Stepwise edits to a nanobody against the ThsB TIR-like domain

The target was the Thoeris protein ThsB TIR-like domain-containing protein from unclassified Candidatus Margulisiibacteriota.

Target sequence: MKNKTLYCSYYYKHRSEYDNITKIYAGTGSLSIQNKDFCEDNPRKLLTQMQLEIQNYMNPADTLVMLIEDDTHNKGLAQFMINYAAQKDKEVVAIFLPGKALCKIPPALIDLNFKRYKKLSLIKYDDESIIDSLNGIYSWDD

Starting nanobody, numbered sequentially along the chain: QVQLQESGGGLVQAGGSLRLSCAASGSINSNNLVGWYRQAPGKQREFVAISWDENIQYAGSVKGRFTISRDNAKNTVYLQMNSLEPEDTAVYYCNVLRRTNKYWGQGTQVTVSA

Computed backbone of the complex, before any changes:
């Protein structure tokens, strides 16, 4: 049985959207899911300490799943996670939260598109798009 | 597969305007991210403009002067470039991102003389 480990980046106030993603992914067939999550900045920690913790959680993961909201484009840790995931050849799935389709796209995602990073998905939050992206289904015209 | 073809480039004096077009051979829709990037001689490729649904973003160096638009019925993306400066001289490329697939055009040269 294949396992795909997700590292999900989200703020704690979006826990319900995170929970739905884990439910959808577990229900999509033969793939086993191992979820590692790290949610939100902690203002009581040094930036370098947070970066090391993120690396430790992300290292065993196959996929970065990032829930995008209004302020994500301004967060240095979000840019760090995206760039680190790409540096380690991991899938990057950016999911724009409900009602957030108009928020600014994080600069690191724009840069990955410019660099033609193949393992990048930008989607709106809906169950079918999430399932397709996490299962790696790639089609222009299907 | 989708093929992209840019057109509308050329030589223009500073302060002038150009309208670039990018024709796609297949369907594009509002859920597809479309964008314009450019590469000047001796420089890295640089972000210019992105459109995804109603989300439109510009590089700071072109904001207020350039406008990205699209006509999904014609499968065409546009870049209206006003108040051109010599620093805008570059080969301009369009791209389309459909989930995990990326398509790029061949590029069209824009040259802005002082």
């Amino acid at each position: 049985m294949k396992n795909k480990t997700l590292y999900c980046s989200y703020y704690y106030k979006h826990r319900s959207e995170y929970d739905n993603i884990t439910k959808i992914y577990a229900g999509t067939g033969s793939l086993s899911i191992q979820n590692k999550d790290f949610c939100e900045d902690n203002p009581r920690k040094l930036l370098t300490q947070m970066q090391l913790e993120i690396q430790n959680y992300m290292n065993p993961a196959d996929t970065l799943v990032m829930l995008i909201e209004d302020d994500t484009h301004n967060k240095g840790l979000a840019q760090f996670m995206i760039n680190y995931a790409a540096q380690k050849d991991k899938e990057v799935v950016a999911i724009f939260l409900p009602g957030k389709a108009l928020c600014k796209i994080p600069p690191a995602l724009i840069d990955l598109n410019f660099k033609r990073y193949k393992k990048l998905s930008l989607i709106k939050y809906d169950d079918e798009s999430i399932i397709d992206s996490l299962n790696g289904i790639y089609s222009w015209d299907d | 597969q989708v093929q992209l073809q840019e057109s509308g480039g050329g030589l223009v004096q500073a302060g002038g305007s150009l309208r670039l077009s990018c024709a796609a051979s297949g369907s594009i829709n509002s859920n597809n991210l479309v964008g314009w990037y450019r590469q000047a001689p001796g420089k890295q490729r640089e972000f210019v403009a992105i459109s995804w649904d109603e989300n439109i973003q510009y590089a700071g160096s072109v904001k207020g002067r350039f406008t990205i638009s699209r006509d999904n019925a014609k499968n065409t993306v546009y870049l209206q470039m006003n108040s051109l400066e010599p620093e805008d001289t570059a080969v301009y490329y369009c791209n389309v991102l459909r989930r995990t697939n990326k398509y790029w055009g061949q590029g069209t040269q824009v040259t802005v003389s002082a």

All structures and effects on binding described here were computed, not measured.

The first variant was N31T+T100R. In the starting nanobody, Asn31 of CDR1 hydrogen-bonded to target Lys124, and Thr100 of CDR3 rested against target Tyr138. Predicted affinity hardly moved, and the start remained the running best. Thr31 had no lasting contact, while Arg100 gained a salt bridge to target Glu91 and hydrogen bonds around target Gly136, but came close to the positively charged target Lys4. Gains and losses may have cancelled.

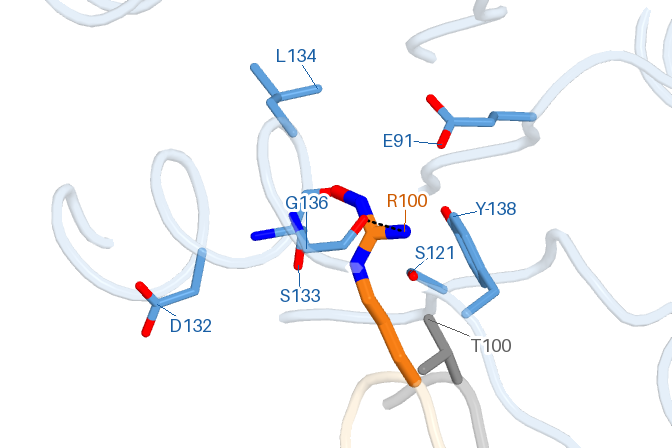
T100R is shown with the old side chain in gray, the new one in orange, and target residues including Glu91, Ser133 and Tyr138 in blue. In every panel, a dashed line is a polar contact in that particular model; the discussion ignores those that don't recur across predictions.

N55H changed a CDR2 asparagine that hydrogen-bonded to the target backbone at Ala101 and Cys103 and touched Leu102 between them. The variant came out behind in the prediction and was dropped. It could not be placed reliably on the target, so any explanation is tentative, but a compact amide may suit this loop's backbone better than a ring.

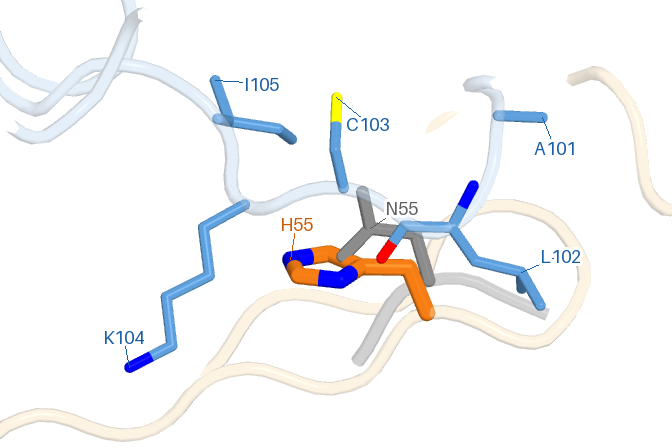
N55H is shown beside target residues Ala101 through Ile105.

R99N replaced a CDR3 arginine that lay against target Asp132. The modelled interface improved, and this became the running best. The backbone of Asn99 hydrogen-bonded to target Ser121, binder Thr100 gained a main-chain hydrogen bond with target Ser139, and binder Lys102 reached target Lys118. Removing the long side chain probably let the loop settle against the surface.

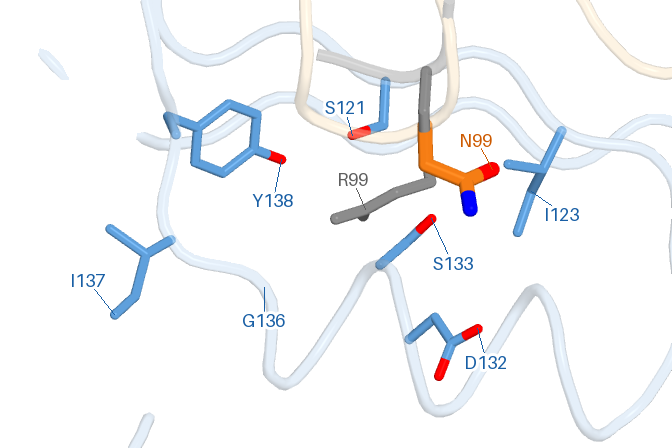
R99N is shown with target residues including Ser121, Asp132 and Tyr138.

N95G removed the CDR3 side chain that hydrogen-bonded to target Asn113. Predicted affinity fell, so Asn95 stayed. Gly95 made no persistent contact, and the bond between binder Thr100 and target Ser139 also disappeared. The amide seemed to anchor the base of the loop, and glycine's flexibility may have added to the loss.

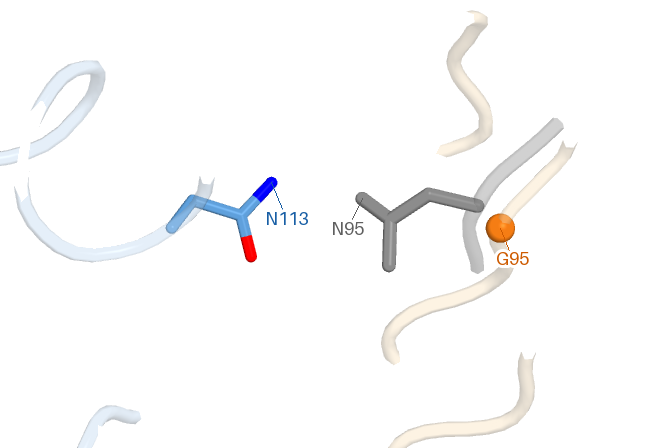
N95G is shown opposite target Asn113.

L33F altered a CDR1 leucine that only grazed target Ile105, Asn113 and Leu122. Predicted affinity rose sharply, and the edit joined R99N in the running best. Phe33 packed against target Phe96, Ile105, Leu122 and Ile123, apparently filling a hydrophobic patch that leucine could barely reach. Its neighbors adjusted: binder Trp52 gave up target Leu122 and Ile123, binder Ile50 moved from target Ile110 to Ile105, and binder Asn55 bonded to the backbone of target Lys100.

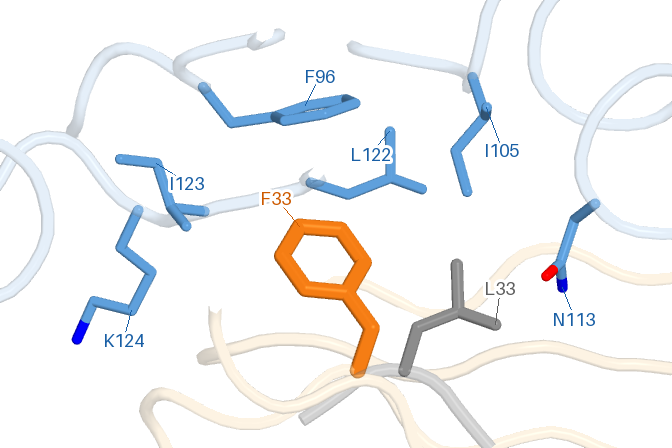
L33F is shown among target residues including Phe96, Ile105, Leu122 and Ile123.

N55E+L97D changed that asparagine together with a CDR3 leucine lying against target Asn113 and Leu122. The calculation strongly disfavored the pair, and neither edit was kept. No dependable binding geometry emerged. A carboxylate cannot donate a hydrogen bond as an amide can, and burying one beside a leucine is costly, so either edit could have been responsible.

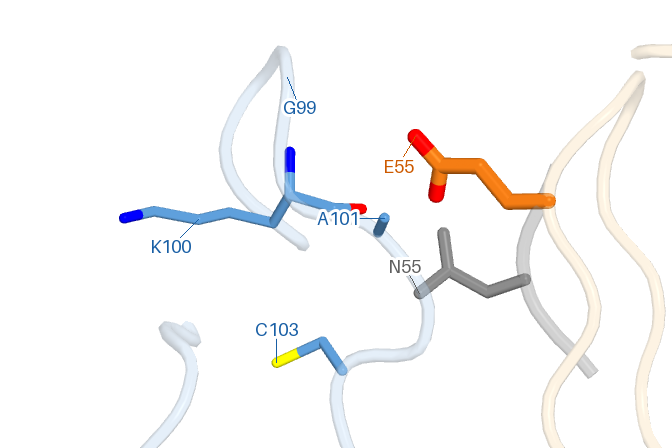
N55E is shown near target Gly99, Lys100, Ala101 and Cys103.

N99G+T100F changed adjacent CDR3 residues. Asn99 had bonded through its backbone to target Ser121, while Thr100 touched target Ser133, Gly136 and Tyr138 and bonded to the backbone of target Ile137. This variant came out ahead in the prediction, and both edits were carried forward. Gly99 made a main-chain hydrogen bond with target Leu122, and Phe100 lay across target Glu91, Lys119, Leu120, Ser121 and Ser133. Binder Ser30 gained a hydrogen bond to target Lys124, as did binder Lys102 to the backbone of target Tyr117. Glycine may have let the loop approach the target strand while the ring covered it, though their contributions were not separated.

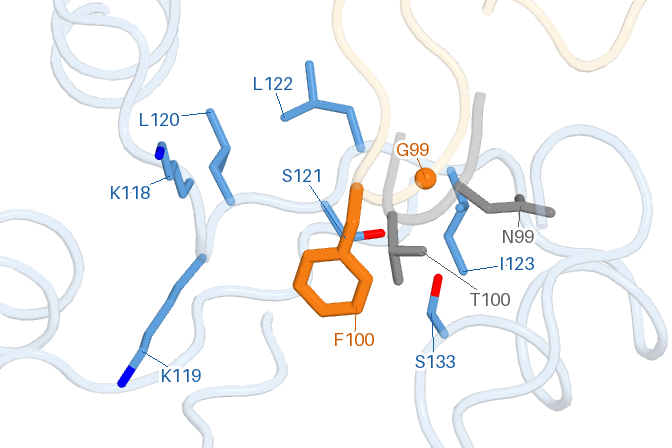
N99G+T100F is shown with target Lys118 through Ile123 and Ser133.

R98V replaced a CDR3 arginine that only brushed target Leu122. The modelled interface deteriorated, and the running best stood. Val98 found no stable partner, binder Gly99 lost its bond with target Leu122, and framework Trp104 lost contact with target Asn113. The effect was probably indirect, with a beta-branched residue changing the backbone shape next to the glycine.

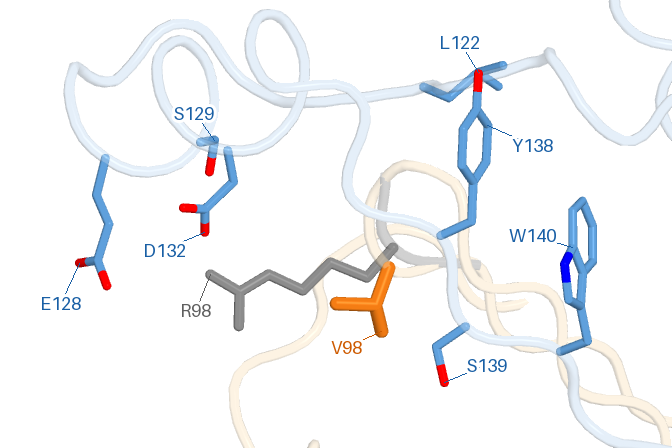
R98V is shown with target residues including Leu122, Asp132 and Trp140.

L97W enlarged the CDR3 residue that now rested on target Asn113. The calculation disfavored it, and leucine was retained. Trp97 touched target Leu122 instead, and the hydrogen bonds from binder Ser30 to target Lys124 and from binder Lys102 to target Tyr117 were lost. The indole may have been too bulky to fit without disturbing its surroundings.

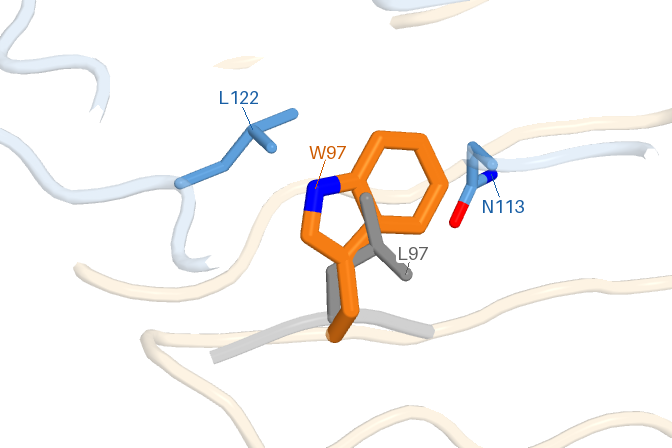
L97W is shown beside target Asn113 and Leu122.

F33W+N55F altered the binder ring that contacted target Phe96, Leu122 and Ile123, along with the amide bonded to the backbone of target Lys100. Predicted affinity fell steeply, and the variant was discarded. Its position on the target was too uncertain to assign contacts. Tryptophan might have overfilled the patch, and phenylalanine could not have replaced the hydrogen bond, but neither edit was tested alone.

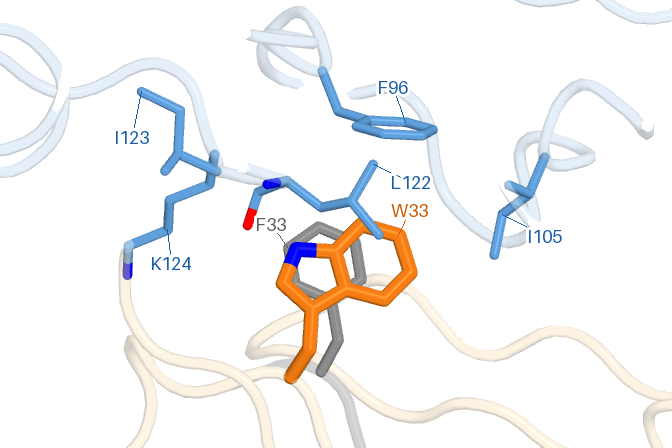
F33W is shown with target Phe96, Ile105 and Leu122 through Lys124.

G99R restored the original arginine where the binder's glycine shared a main-chain hydrogen bond with target Leu122. It came out far behind in the prediction, so Gly99 remained. Arg99 formed a salt bridge with target Asp132, but its backbone bonded to target Ser121 instead of Leu122, and binder Ser30 lost target Lys124. Close backbone pairing appeared to be worth more here than an added charge pair.

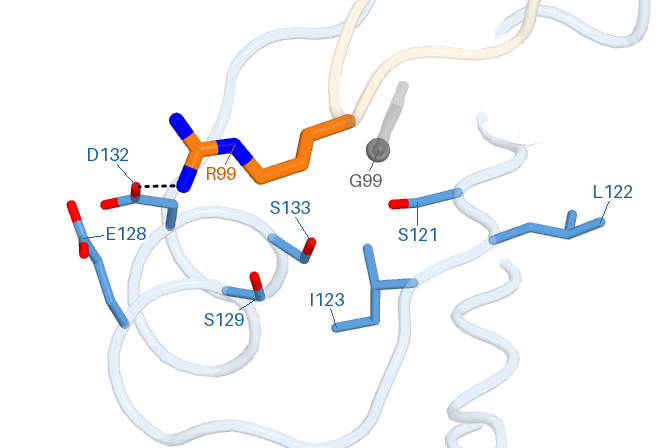
G99R is shown with target residues including Ser121, Leu122 and Asp132.

F33P+F100R replaced both introduced phenylalanines, one on the patch around target Phe96 and the other across target Lys119 to Ser121. The modelled interface deteriorated greatly, and both rings were kept. The nanobody had shifted, with Pro33 touching only target Leu122 and binder Trp52 returning to target Leu122, Ile123 and Lys124. Arg100 again paired with target Glu91 near target Lys4. Lost aromatic packing was a likely cause, perhaps compounded by proline's constraint on CDR1.

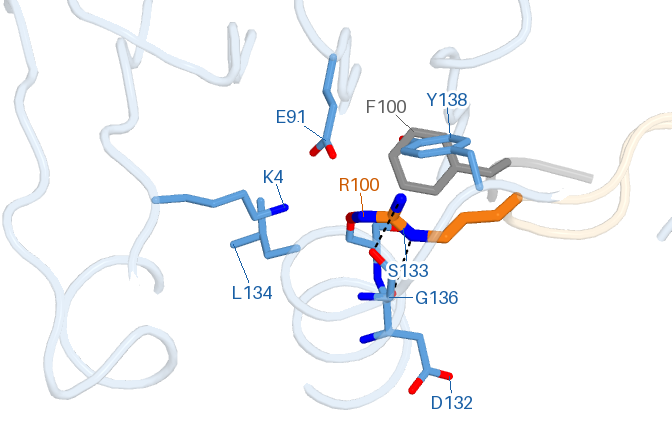
F100R is shown with target residues including Lys4, Glu91, Ser133 and Tyr138.

K102N shortened a CDR3 lysine that hydrogen-bonded to the target backbone at Tyr117 and Leu120. The prediction was essentially unchanged, and the edit was not adopted. Asn102 bonded to target Asn113, and binder Val96 picked up target Trp140, so the new contacts may have compensated for the old.

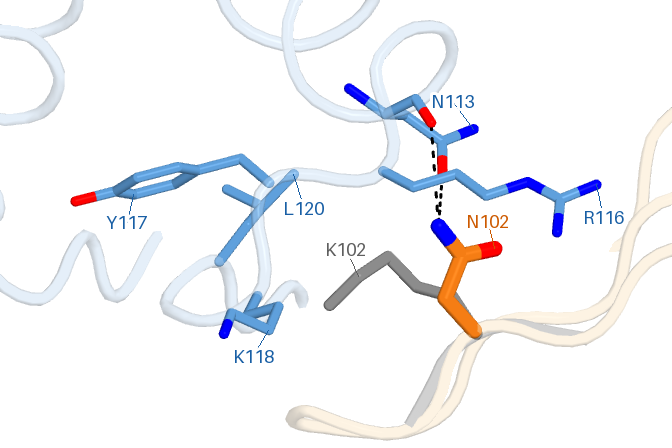
K102N is shown near target residues including Asn113, Tyr117 and Leu120.

L97I exchanged the binder leucine on target Asn113 for its isomer. Predicted affinity held about level, leaving the running best as it was. Like tryptophan before it, Ile97 moved to target Leu122, and binder Lys102 lost its bond to target Tyr117. Since those changes cost little here, size became the more plausible explanation for the tryptophan result.

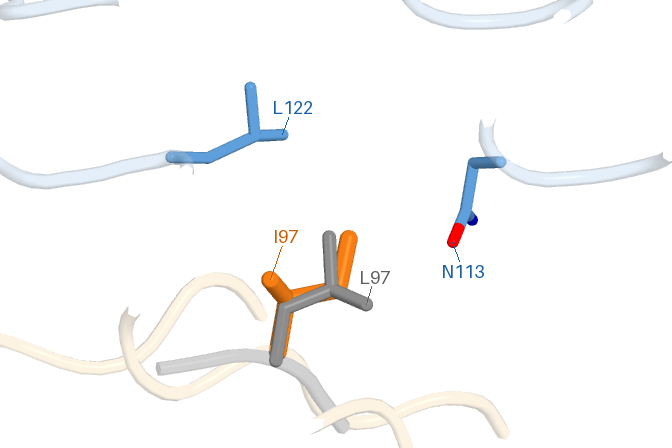
L97I is shown beside target Asn113 and Leu122.

N95S put a smaller polar side chain in place of the binder amide bonded to target Asn113. The variant was disfavored by the calculation and set aside. Ser95 held no regular contact, and binder Ser30, Lys102 and Trp104 lost their contacts with target Lys124, Tyr117 and Arg116, respectively. Together with N95G, this suggested that the position needed asparagine's reach and hydrogen-bonding geometry.

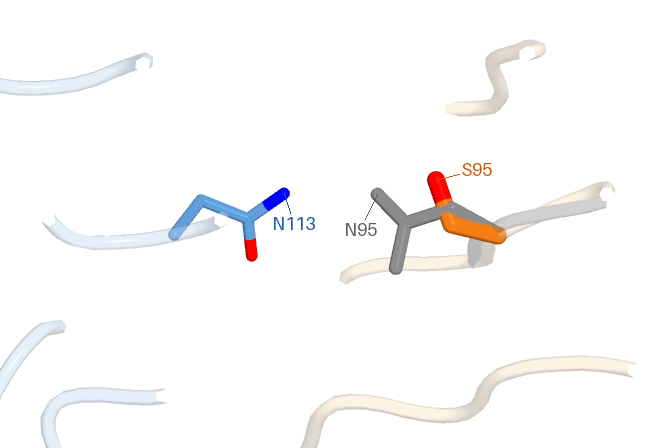
N95S is shown opposite target Asn113.

N101G removed a CDR3 side chain that scarcely reached target Trp140. The variant finished roughly even in the prediction and was not carried forward. Gly101 had no consistent contact, although binder Phe33 regained target Ile105. The side chain at position 101 probably contributed little.

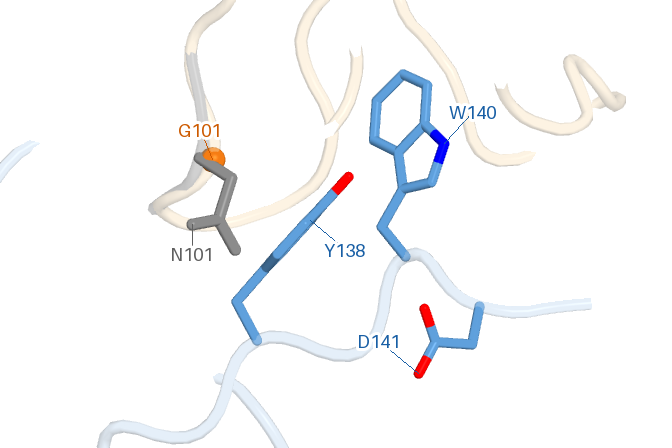
N101G is shown near target Tyr138, Trp140 and Asp141.

F33L returned the starting leucine to the CDR1 position that packed against target Phe96, Leu122 and Ile123. Predicted affinity fell by a wide margin, and Phe33 stayed. Leu33 once more only skimmed the surface, binder Ile50 and Trp52 slipped back toward their original partners, and binder Asn55 lost its bond to target Lys100. This reversal supported the idea that the ring both filled the patch and organized CDR2 around it.

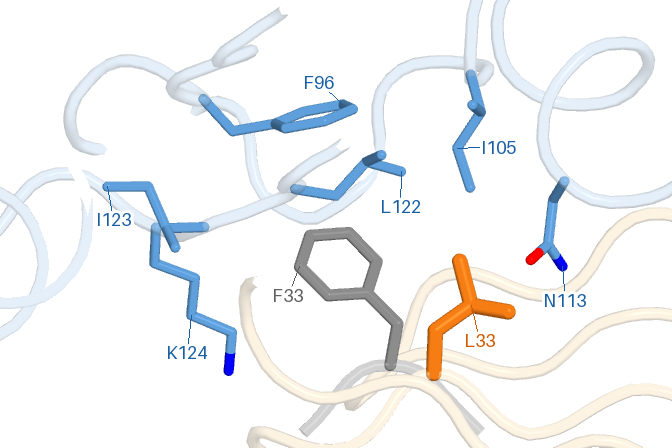
F33L is shown among target residues including Phe96, Ile105, Asn113 and Leu122.

G99R+K102N changed two CDR3 residues that bonded to the target backbone, the glycine at Leu122 and the lysine at Tyr117 and Leu120. The pair came out far behind in the prediction and was rejected. Arg99 lay against target Asp132 and Tyr138 without the main-chain bond, and Asn102 turned to target Asn113. Because K102N alone had been neutral and G99R alone strongly disfavored, the arginine probably accounted for most of the loss.

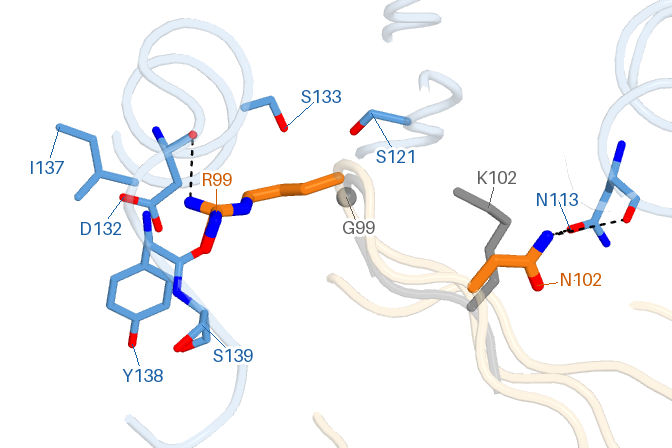
G99R+K102N is shown with target residues including Asn113, Asp132 and Tyr138.

The best design overall was L33F+R99G+T100F relative to the start, with the glycine reached by way of asparagine. Its predicted affinity was far above that of the starting nanobody, and its interface was modelled with confidence.

Final sequence: QVQLQESGGGLVQAGGSLRLSCAASGSINSNNFVGWYRQAPGKQREFVAISWDENIQYAGSVKGRFTISRDNAKNTVYLQMNSLEPEDTAVYYCNVLRGFNKYWGQGTQVTVSA

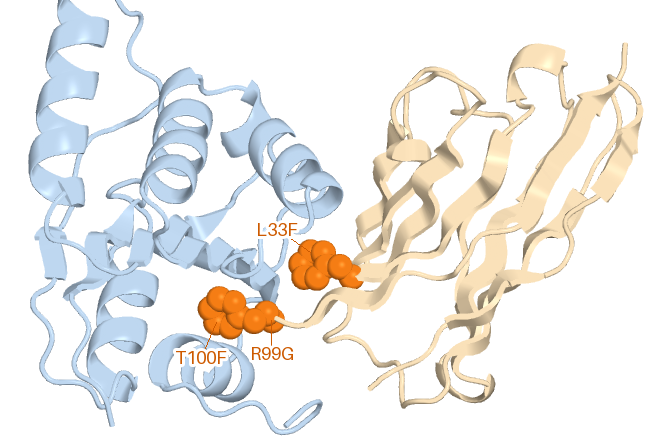
The whole final complex is shown with the target in pale blue, the binder in pale orange, and side chains that differ from the start as orange spheres.

Taken together, the predictions favored a binder that covered the target's hydrophobic patch and brought CDR3 close to the strand containing target Leu122. The clearest preference was for phenylalanine at binder position 33, against target Phe96, Leu122 and Ile123, with binder Ile50 and Trp52 alongside on target Ile105. In CDR3, they favored glycine at 99 for main-chain pairing, accompanied by phenylalanine at 100, whose own contribution was never isolated. Asparagine was preferred at binder position 95, facing target Asn113, and at 55, facing the backbone of the target's Lys100 loop. A medium-sized aliphatic residue suited binder position 97, while 101 and 102 tolerated the single edits tried.

The calculations argued against leucine at binder position 33, histidine at 55, shorter side chains at 95, tryptophan at 97, valine at 98, and acidic residues at 55 and 97 together. They also disfavored arginine at 99, even when it offered a salt bridge.